The target was cysteine desulfurase from Weissella.

Target sequence: MAFEEVVTVPGDPQKYRLNVAVKRYALLDLGFVRNNAGAYVMERSLQPMKGLAKAIKLKVVVNQDLTGIKIKTVNPVGTAKVNIFNLADNSALLELYHYYLDELVTREILQLVA

Starting nanobody, numbered sequentially along its chain: QVQLQESGGGLVQPGGSLRLSCAASGRAVSPYYMSWFRQAPGKEREFVAVAFGGIPKTFYADSVQGRFTVSRDDAKNTVYLQMNSLKPEDTAVYYCAIDVMEGSGKDVEYWGQGTQVTVSA

Structure prediction before any mutation:
């Protein structure tokens, strides 16, 4: 419901937060797009074996004032959360999930939280 | 915009080998995974292999594990599929595909035109 300062995705023990140095231009350079509420949204496919229309997605949302974040893994149409850590045969999915979040850490959108 | 061009298909005897290439243009592919799919007549398109961008990870369909090797040369913007120990069941049109983010906030899927592989005596 609300944006959080610290986020944990169900099944993932790693916590994330919005990087204190985050910049609007960095979000835009990484392909985030503003929605009607002014938040920055990015959605990436996590299942190369299924094709785009059938793949579970990683959805990342940063609020308009850059104070909070949502990170979700959702069904192909984006309407319901999916616990990707409980799925059978999820190794490629989890590799992409971690790769995309690690890239956001490297690009100073996210920080790891101990 | 990404264009993908497959090559290297052909006719080969059972037990033979072929190497497919997929050259990309319009964008550097290094940050993106690239996949191979195939479609035999009358069947749905099925996954074959994927090579991740950014990390040296690959995944294969069970039917090709141990026989096919996917690799990439990001400097040449190209992904390869080395197919060994070919069987008649491998006969299909082979497609490469990439999912890229076009500034829309969402992935866009691009496909090559396909290259025919025929395995017969």
């Amino acid at each position: 419901m609300a944006f959080e300062e610290v986020v944990t995705v169900p099944g993932d023990p790693q916590k994330y937060r919005l990087n204190v140095a985050v910049k609007r231009y960095a979000l835009l350079d990484l392909g985030f797009v503003r929605n009607n509420a002014g938040a920055y949204v990015m959605e990436r496919s996590l299942q190369p074996m299924k094709g785009l229309a059938k793949a579970i997605k990683l959805k990342v949302v940063v609020n308009q004032d850059l104070t909070g974040i949502k990170i979700k893994t959702v069904n192909p149409v984006g309407t319901a959360k999916v616990n990707i850590f409980n799925l059978a045969d999820n190794s490629a999915l989890l590799e992409l999930y971690h790769y995309y979040l690690d890239e956001l850490v490297t690009r100073e959108i996210l920080q790891l939280v101990a | 915009q990404v264009q993908l061009q497959e090559s290297g298909g052909g006719l080969v005897q059972p037990g033979g080998s072929l190497r497919l290439s997929c050259a990309a243009s319009g964008r550097a592919v290094s940050p993106y995974y690239m996949s191979w799919f195939r479609q035999a007549p009358g069947k749905e398109r099925e996954f074959v292999a994927v090579a991740f961008g950014g990390i040296p990870k690959t995944f294969y369909a069970d039917s090709v594990q141990g026989r096919f090797t996917v690799s990439r040369d990001d400097a040449k913007n190209t992904v390869y599929l080395q197919m060994n120990s070919l069987k008649p069941e491998d006969t299909a049109v082979y497609y490469c595909a990439i999912d890229v983010m076009e500034g829309s906030g969402k992935d866009v899927e691009y496909w090559g035109q396909g290259t025919q592989v025929t395995v017969s005596a």

All structures and binding effects described here were computed, and none was measured.

The first variant combined phenylalanine 52 to tyrosine with glycine 105 to lysine, and its predicted binding was far weaker than that of the starting nanobody. Phe52 in CDR2 had packed against target Glu95 and Leu96, while Gly105 in CDR3 had formed a backbone hydrogen bond with target Glu43. No reliable complex emerged, and either substitution could have been responsible.

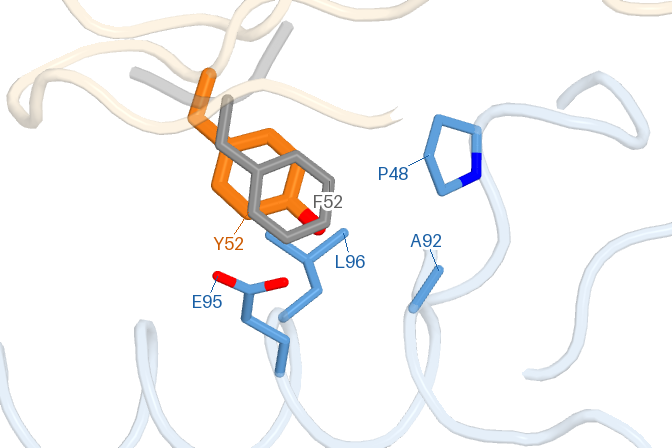
Phenylalanine 52 to tyrosine near target Pro48, Ala92, Glu95 and Leu96, with the old side chain gray, the new one orange and target residues blue. Only one of the repeated predictions is pictured each time, with dashes for its possible hydrogen bonds; the text follows the consensus of the predictions, so the two can differ.

Relative to the starting nanobody, serine 104 to glycine was predicted to bind better. This CDR3 position only grazed target Val33 before and after, and binder Lys57 lost its salt bridge to target Glu95, so the contacts did not explain the gain. Glycine may have eased a turn in the loop. This variant became the parent sequence.

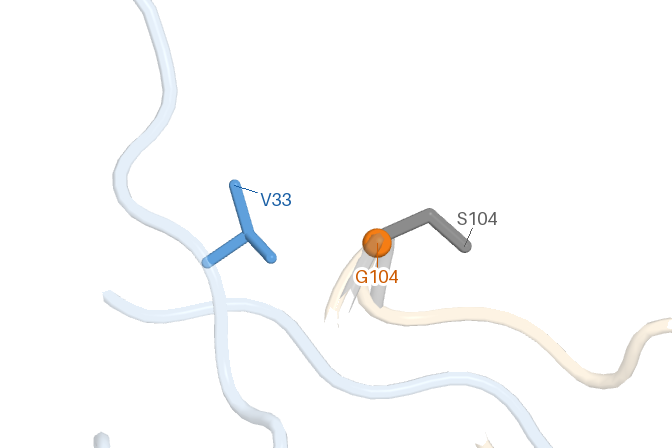
Serine 104 to glycine beside target Val33.

After phenylalanine 52 to valine and aspartate 107 to glutamine, modelled binding deteriorated. Of the target residues Phe52 had covered (Ala92, Glu95 and Leu96), valine reached only Leu96. In CDR3, neutral Gln107 could not keep the salt bridge to target Arg44, and its hydrogen bond went to the target backbone at Glu43 instead of Ser45. The nanobody also shifted position. Both substitutions removed plausible anchors, and neither was retained.

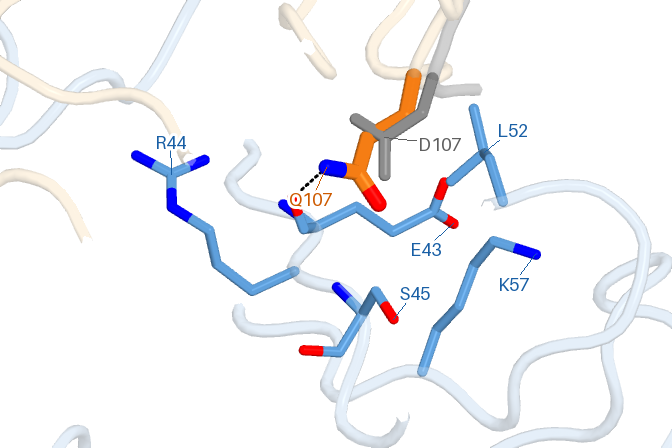
Aspartate 107 to glutamine with target Glu43, Arg44, Ser45 and Leu52, the old binder superposed on the new pose.

With glycine 103 to arginine and glycine 104 to serine, the binder's hold was expected to loosen greatly. Both CDR3 glycines had lain at the fringe of target Val33, and the variant could not be placed with confidence. Since the starting nanobody had accommodated Ser104, bulky Arg103 was the likelier cause, though it was not tested alone.

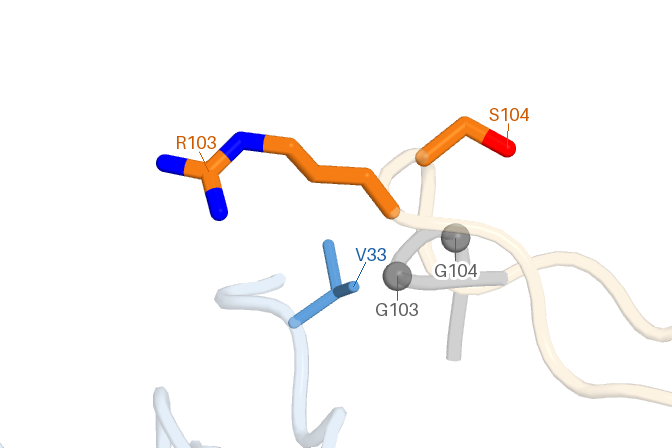
Glycine 103 to arginine and glycine 104 to serine near target Val33, superposed on the parent's pose.

Phenylalanine 52 to isoleucine was evaluated next, and the predicted verdict was a large loss. The ring had rested on target Ala92, Glu95 and Leu96, whereas isoleucine gave no dependable binding arrangement. Hydrophobicity alone therefore seemed insufficient against this helix.

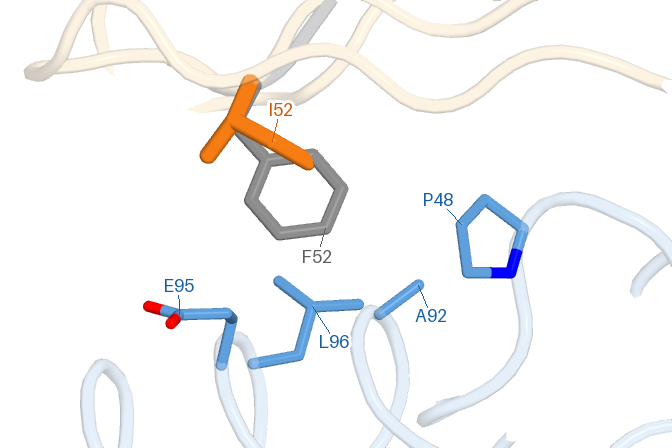
Phenylalanine 52 to isoleucine near target Pro48, Ala92, Glu95 and Leu96, superposed on the parent's pose.

Between the lysine 106 to leucine variant and the parent sequence, the variant was computed to bind far more weakly. Lys106 in CDR3 had lain against target Glu43, and with leucine the binding mode became uncertain. A positive side chain probably suited that acidic neighbor, even without a salt bridge.

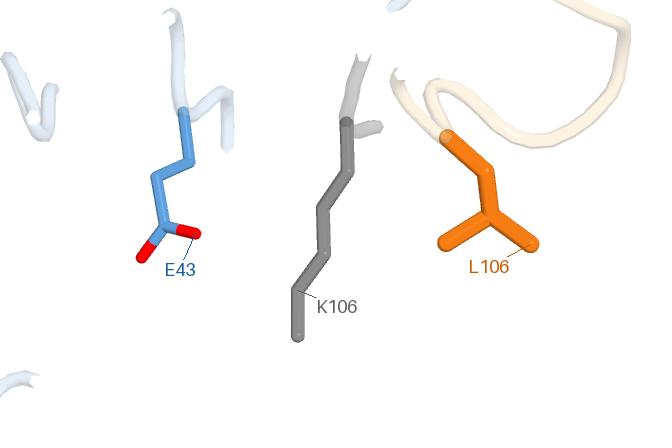
Lysine 106 to leucine near target Glu43, superposed on the parent's pose.

For the serine 30 to leucine variant, predicted binding was stronger than that of the parent sequence. Neither residue at this CDR1 position touched the target consistently. However, nearby binder Tyr32 gained a hydrogen bond to target Glu95 and packed against Glu95 and Leu96, while binder Phe59 lost contact with Glu95. Leucine may have acted indirectly by repositioning CDR1, and it was carried forward.

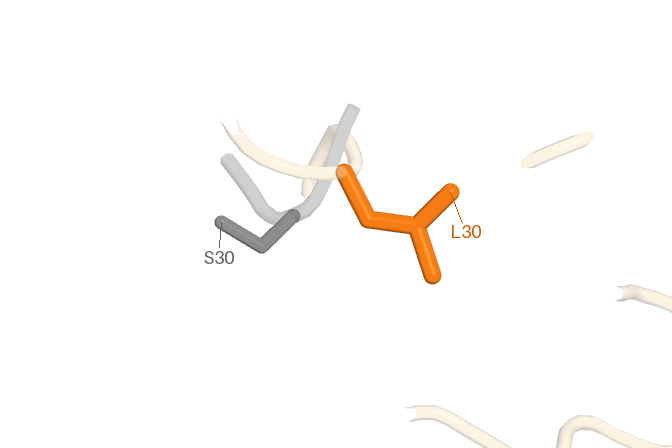
Serine 30 to leucine, with no target residue close enough to be drawn.

Compared with the parent sequence, tyrosine 33 to valine together with isoleucine 55 to arginine was predicted to bind better. In CDR1, the smaller valine preserved the tyrosine's packing on target Pro48 and Leu96. Position 55 in CDR2 had no persistent contact before or after, and binder Tyr32 stopped packing on target Glu95 but kept its hydrogen bond. The contacts neither explained the gain nor assigned it to one substitution. Both entered the parent sequence.

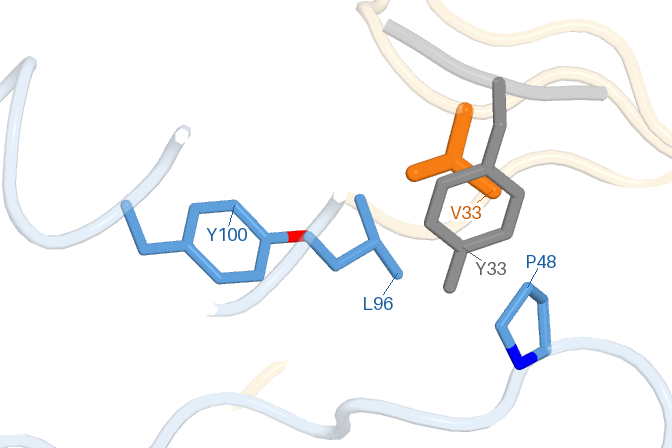
Tyrosine 33 to valine with target Pro48, Leu96 and Tyr100.

When phenylalanine 52 to isoleucine was repeated in this background, modelled binding deteriorated sharply. Phe52 had spanned target Pro48, Ala92, Glu95 and Leu96. Isoleucine kept only Leu96, adding packing on target Tyr100 and a backbone hydrogen bond to target Tyr99 as the nanobody moved. Binder Tyr32 lost its hydrogen bond to target Glu95. The broad, flat ring apparently held the binder in register in a way that a branched side chain could not.

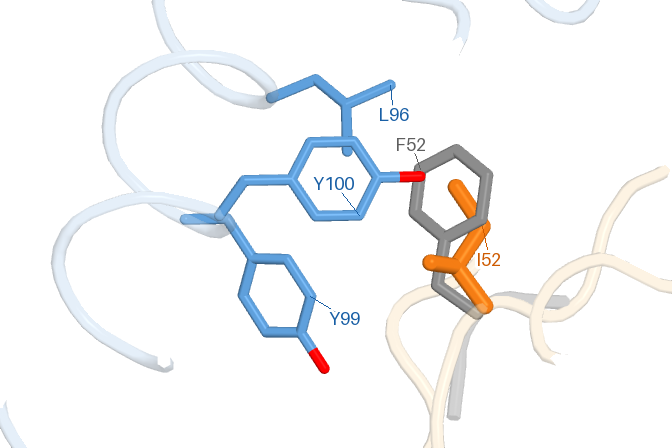
Phenylalanine 52 to isoleucine with target Leu96, Tyr99 and Tyr100, the old binder superposed on the new pose.

With lysine 57 to leucine present, the binder's hold was expected to loosen. Both side chains at this CDR2 position packed against target Glu95. Binder Arg55 gained a salt bridge to that glutamate, while binder Phe52 lost contact with target Pro48. The new ion pair apparently did not offset the weaker packing and the loss of lysine's charge.

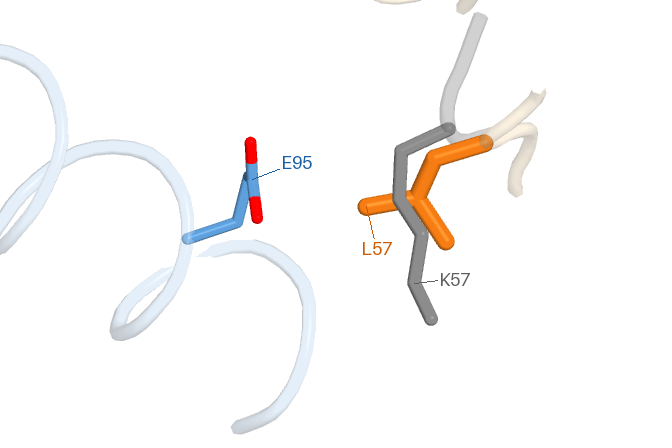
Lysine 57 to leucine beside target Glu95.

Lysine 57 to leucine was then paired with lysine 106 to leucine, and the computed verdict was a large loss. The lysines had contacted target Glu95 and Glu43, respectively, and without them no trustworthy complex was obtained. This agreed with the single substitutions, each of which had removed a positive charge beside a glutamate.

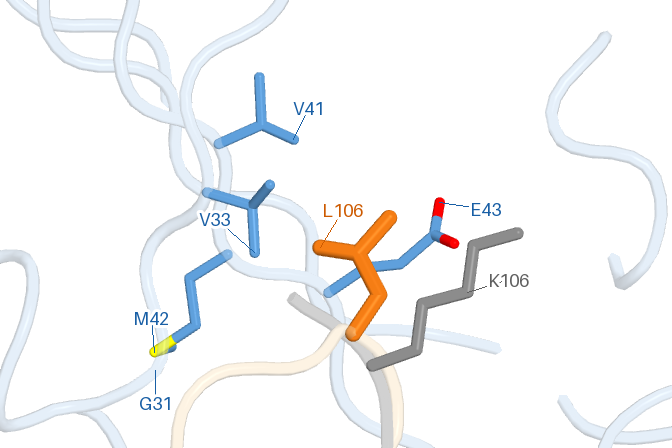
Lysine 106 to leucine with target Gly31, Val33, Val41, Met42 and Glu43.

Set against the parent sequence, the glutamate 109 to glutamine variant was predicted to bind far more weakly. Both residues at this CDR3 position packed on target Leu52, so the contacts did not account for the loss. Because the two are similar in size, the negative charge may have mattered, either for loop shape or for longer-range attraction.

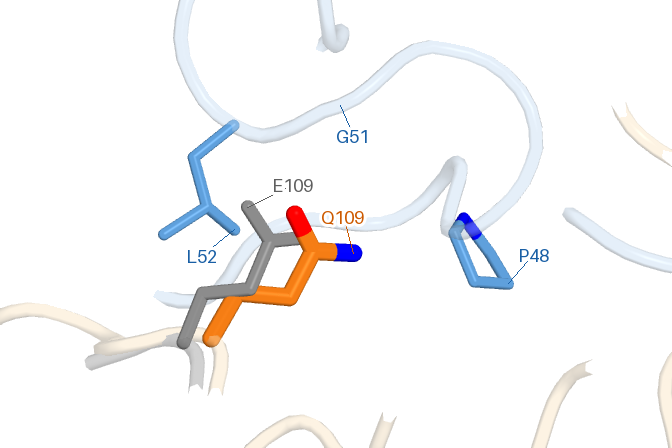
Glutamate 109 to glutamine with target Pro48, Gly51 and Leu52.

For the variant combining tyrosine 32 to isoleucine with lysine 106 to leucine, predicted binding was far weaker than that of the parent sequence. Tyr32 had hydrogen-bonded to target Glu95 and packed on target Leu96 and Tyr99, and Lys106 had contacted target Glu43. The variant's placement was unresolved. Isoleucine lacks the hydroxyl for that bond, but Leu106 alone had already been damaging, so the cost of Ile32 remained unknown.

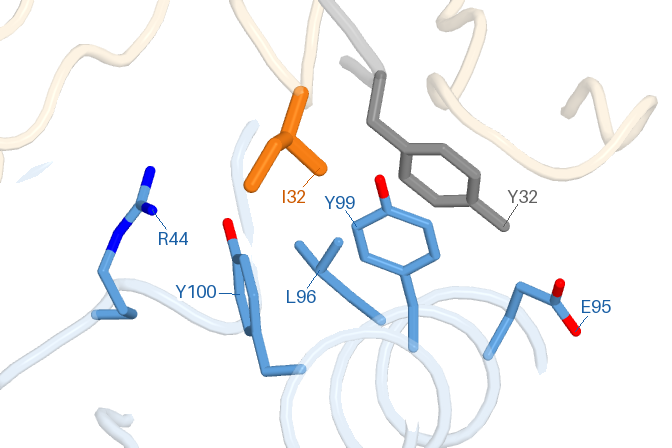
Tyrosine 32 to isoleucine with target Arg44, Glu95, Leu96, Tyr99 and Tyr100.

Relative to the parent sequence, valine 29 to histidine with aspartate 99 to glutamate was computed to bind far worse. Position 29 in CDR1 made no lasting contact in either form. In CDR3, Asp99 had only brushed target Pro48 and Leu52, whereas the longer glutamate packed on Leu52. Binder Phe37 lost target Met49, and binder Met101 and Gly105 lost target Gly31. Glutamate may have displaced CDR3, although an effect of histidine could not be excluded.

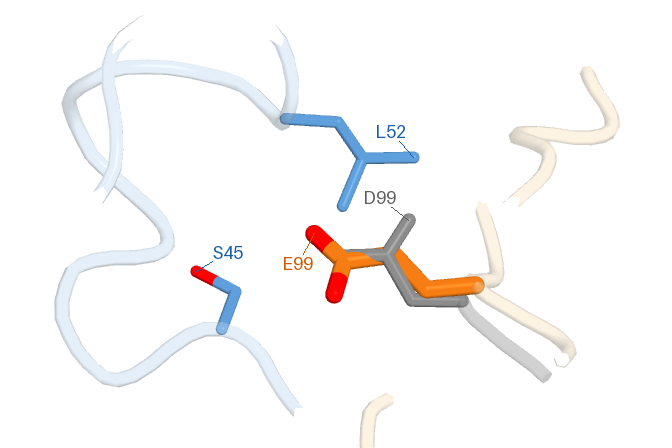
Aspartate 99 to glutamate with target Ser45 and Leu52, the old binder superposed on the new pose.

After lysine 106 to leucine alone, now in the updated parent sequence, modelled binding again deteriorated greatly. This time leucine packed on target Glu43 as lysine had, while binder Asp107 gained contact with target Leu52 and binder Val50 lost target Pro48. The loss despite retained packing again pointed to lysine's charge.

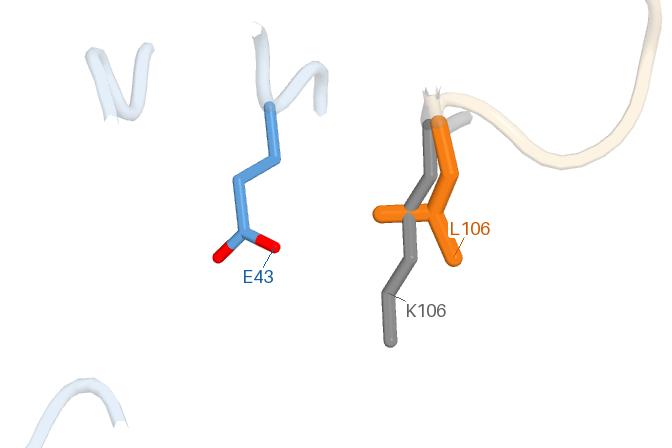
Lysine 106 to leucine beside target Glu43.

With valine 100 to tyrosine, the binder's hold was expected to loosen markedly. This CDR3 valine had been in marginal contact with target Arg44, and tyrosine made no stable contact at all. So small a change did not explain the result, although the larger ring may have disturbed the loop.

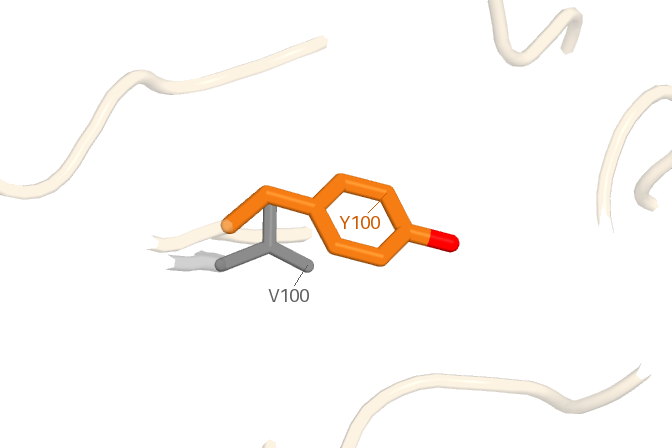
Valine 100 to tyrosine in the binder, with no target residue close enough to be drawn.

Serine 35 to alanine was evaluated, and the predicted verdict was a large loss. This CDR1 serine had just reached target Pro48, whereas alanine packed on target Met49 in a shifted complex. Binder Val33, Ala97 and Asp99 also gained Met49, but binder Phe47 lost it, and binder Val33 left target Pro48 and Leu96. The serine hydroxyl may have helped maintain the original fit.

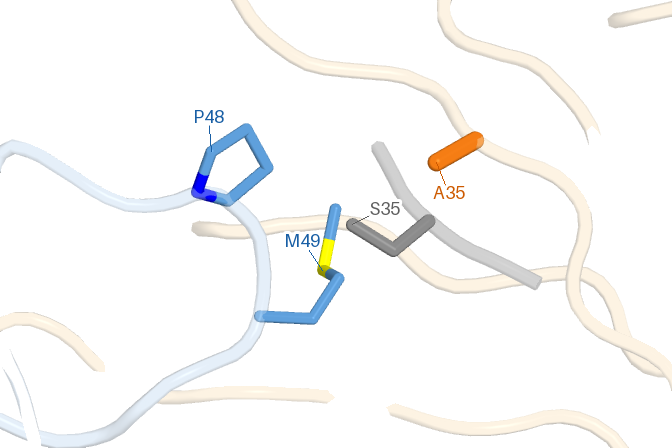
Serine 35 to alanine with target Pro48 and Met49.

The best design overall carried serine 30 to leucine, tyrosine 33 to valine, isoleucine 55 to arginine and serine 104 to glycine. It had a confidently modelled interface and was predicted to bind far better than the starting nanobody.

Final sequence: QVQLQESGGGLVQPGGSLRLSCAASGRAVLPYVMSWFRQAPGKEREFVAVAFGGRPKTFYADSVQGRFTVSRDDAKNTVYLQMNSLKPEDTAVYYCAIDVMEGGGKDVEYWGQGTQVTVSA

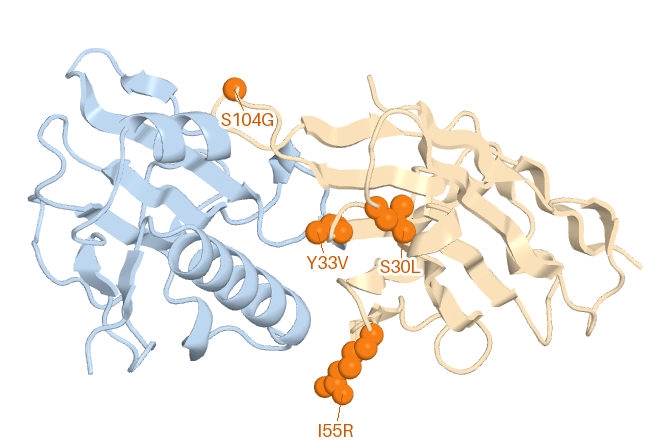
The final complex, with the target pale blue, the binder pale orange and side chains differing from the start as orange spheres.

Against the target's helices, the predictions favored phenylalanine at binder position 52, covering Pro48, Ala92, Glu95 and Leu96. Binder Val33 and Val50 added hydrophobic packing on target Pro48, framework Phe37 and Phe47 on target Met49, and Phe59 on target Ser91 and Ala92. Target Glu95 was met by the binder's Tyr32 hydroxyl and positive Lys57.

Along the target's strand, the predictions favored a CDR3 with Met101 against Met42 and Arg44, the Gly105 backbone bonded to Glu43, positive Lys106 beside Glu43, and negative Asp107 paired with Arg44. They also favored binder Gly104, Ser35 and acidic Glu109, with Leu30 outside the interface. They disfavored branched aliphatic residues at binder position 52, leucine in place of either interface lysine, and tyrosine at position 100, and less certainly larger side chains at positions 99, 103 and 105. None of the variants that shifted the nanobody's position improved predicted binding, despite their new contacts.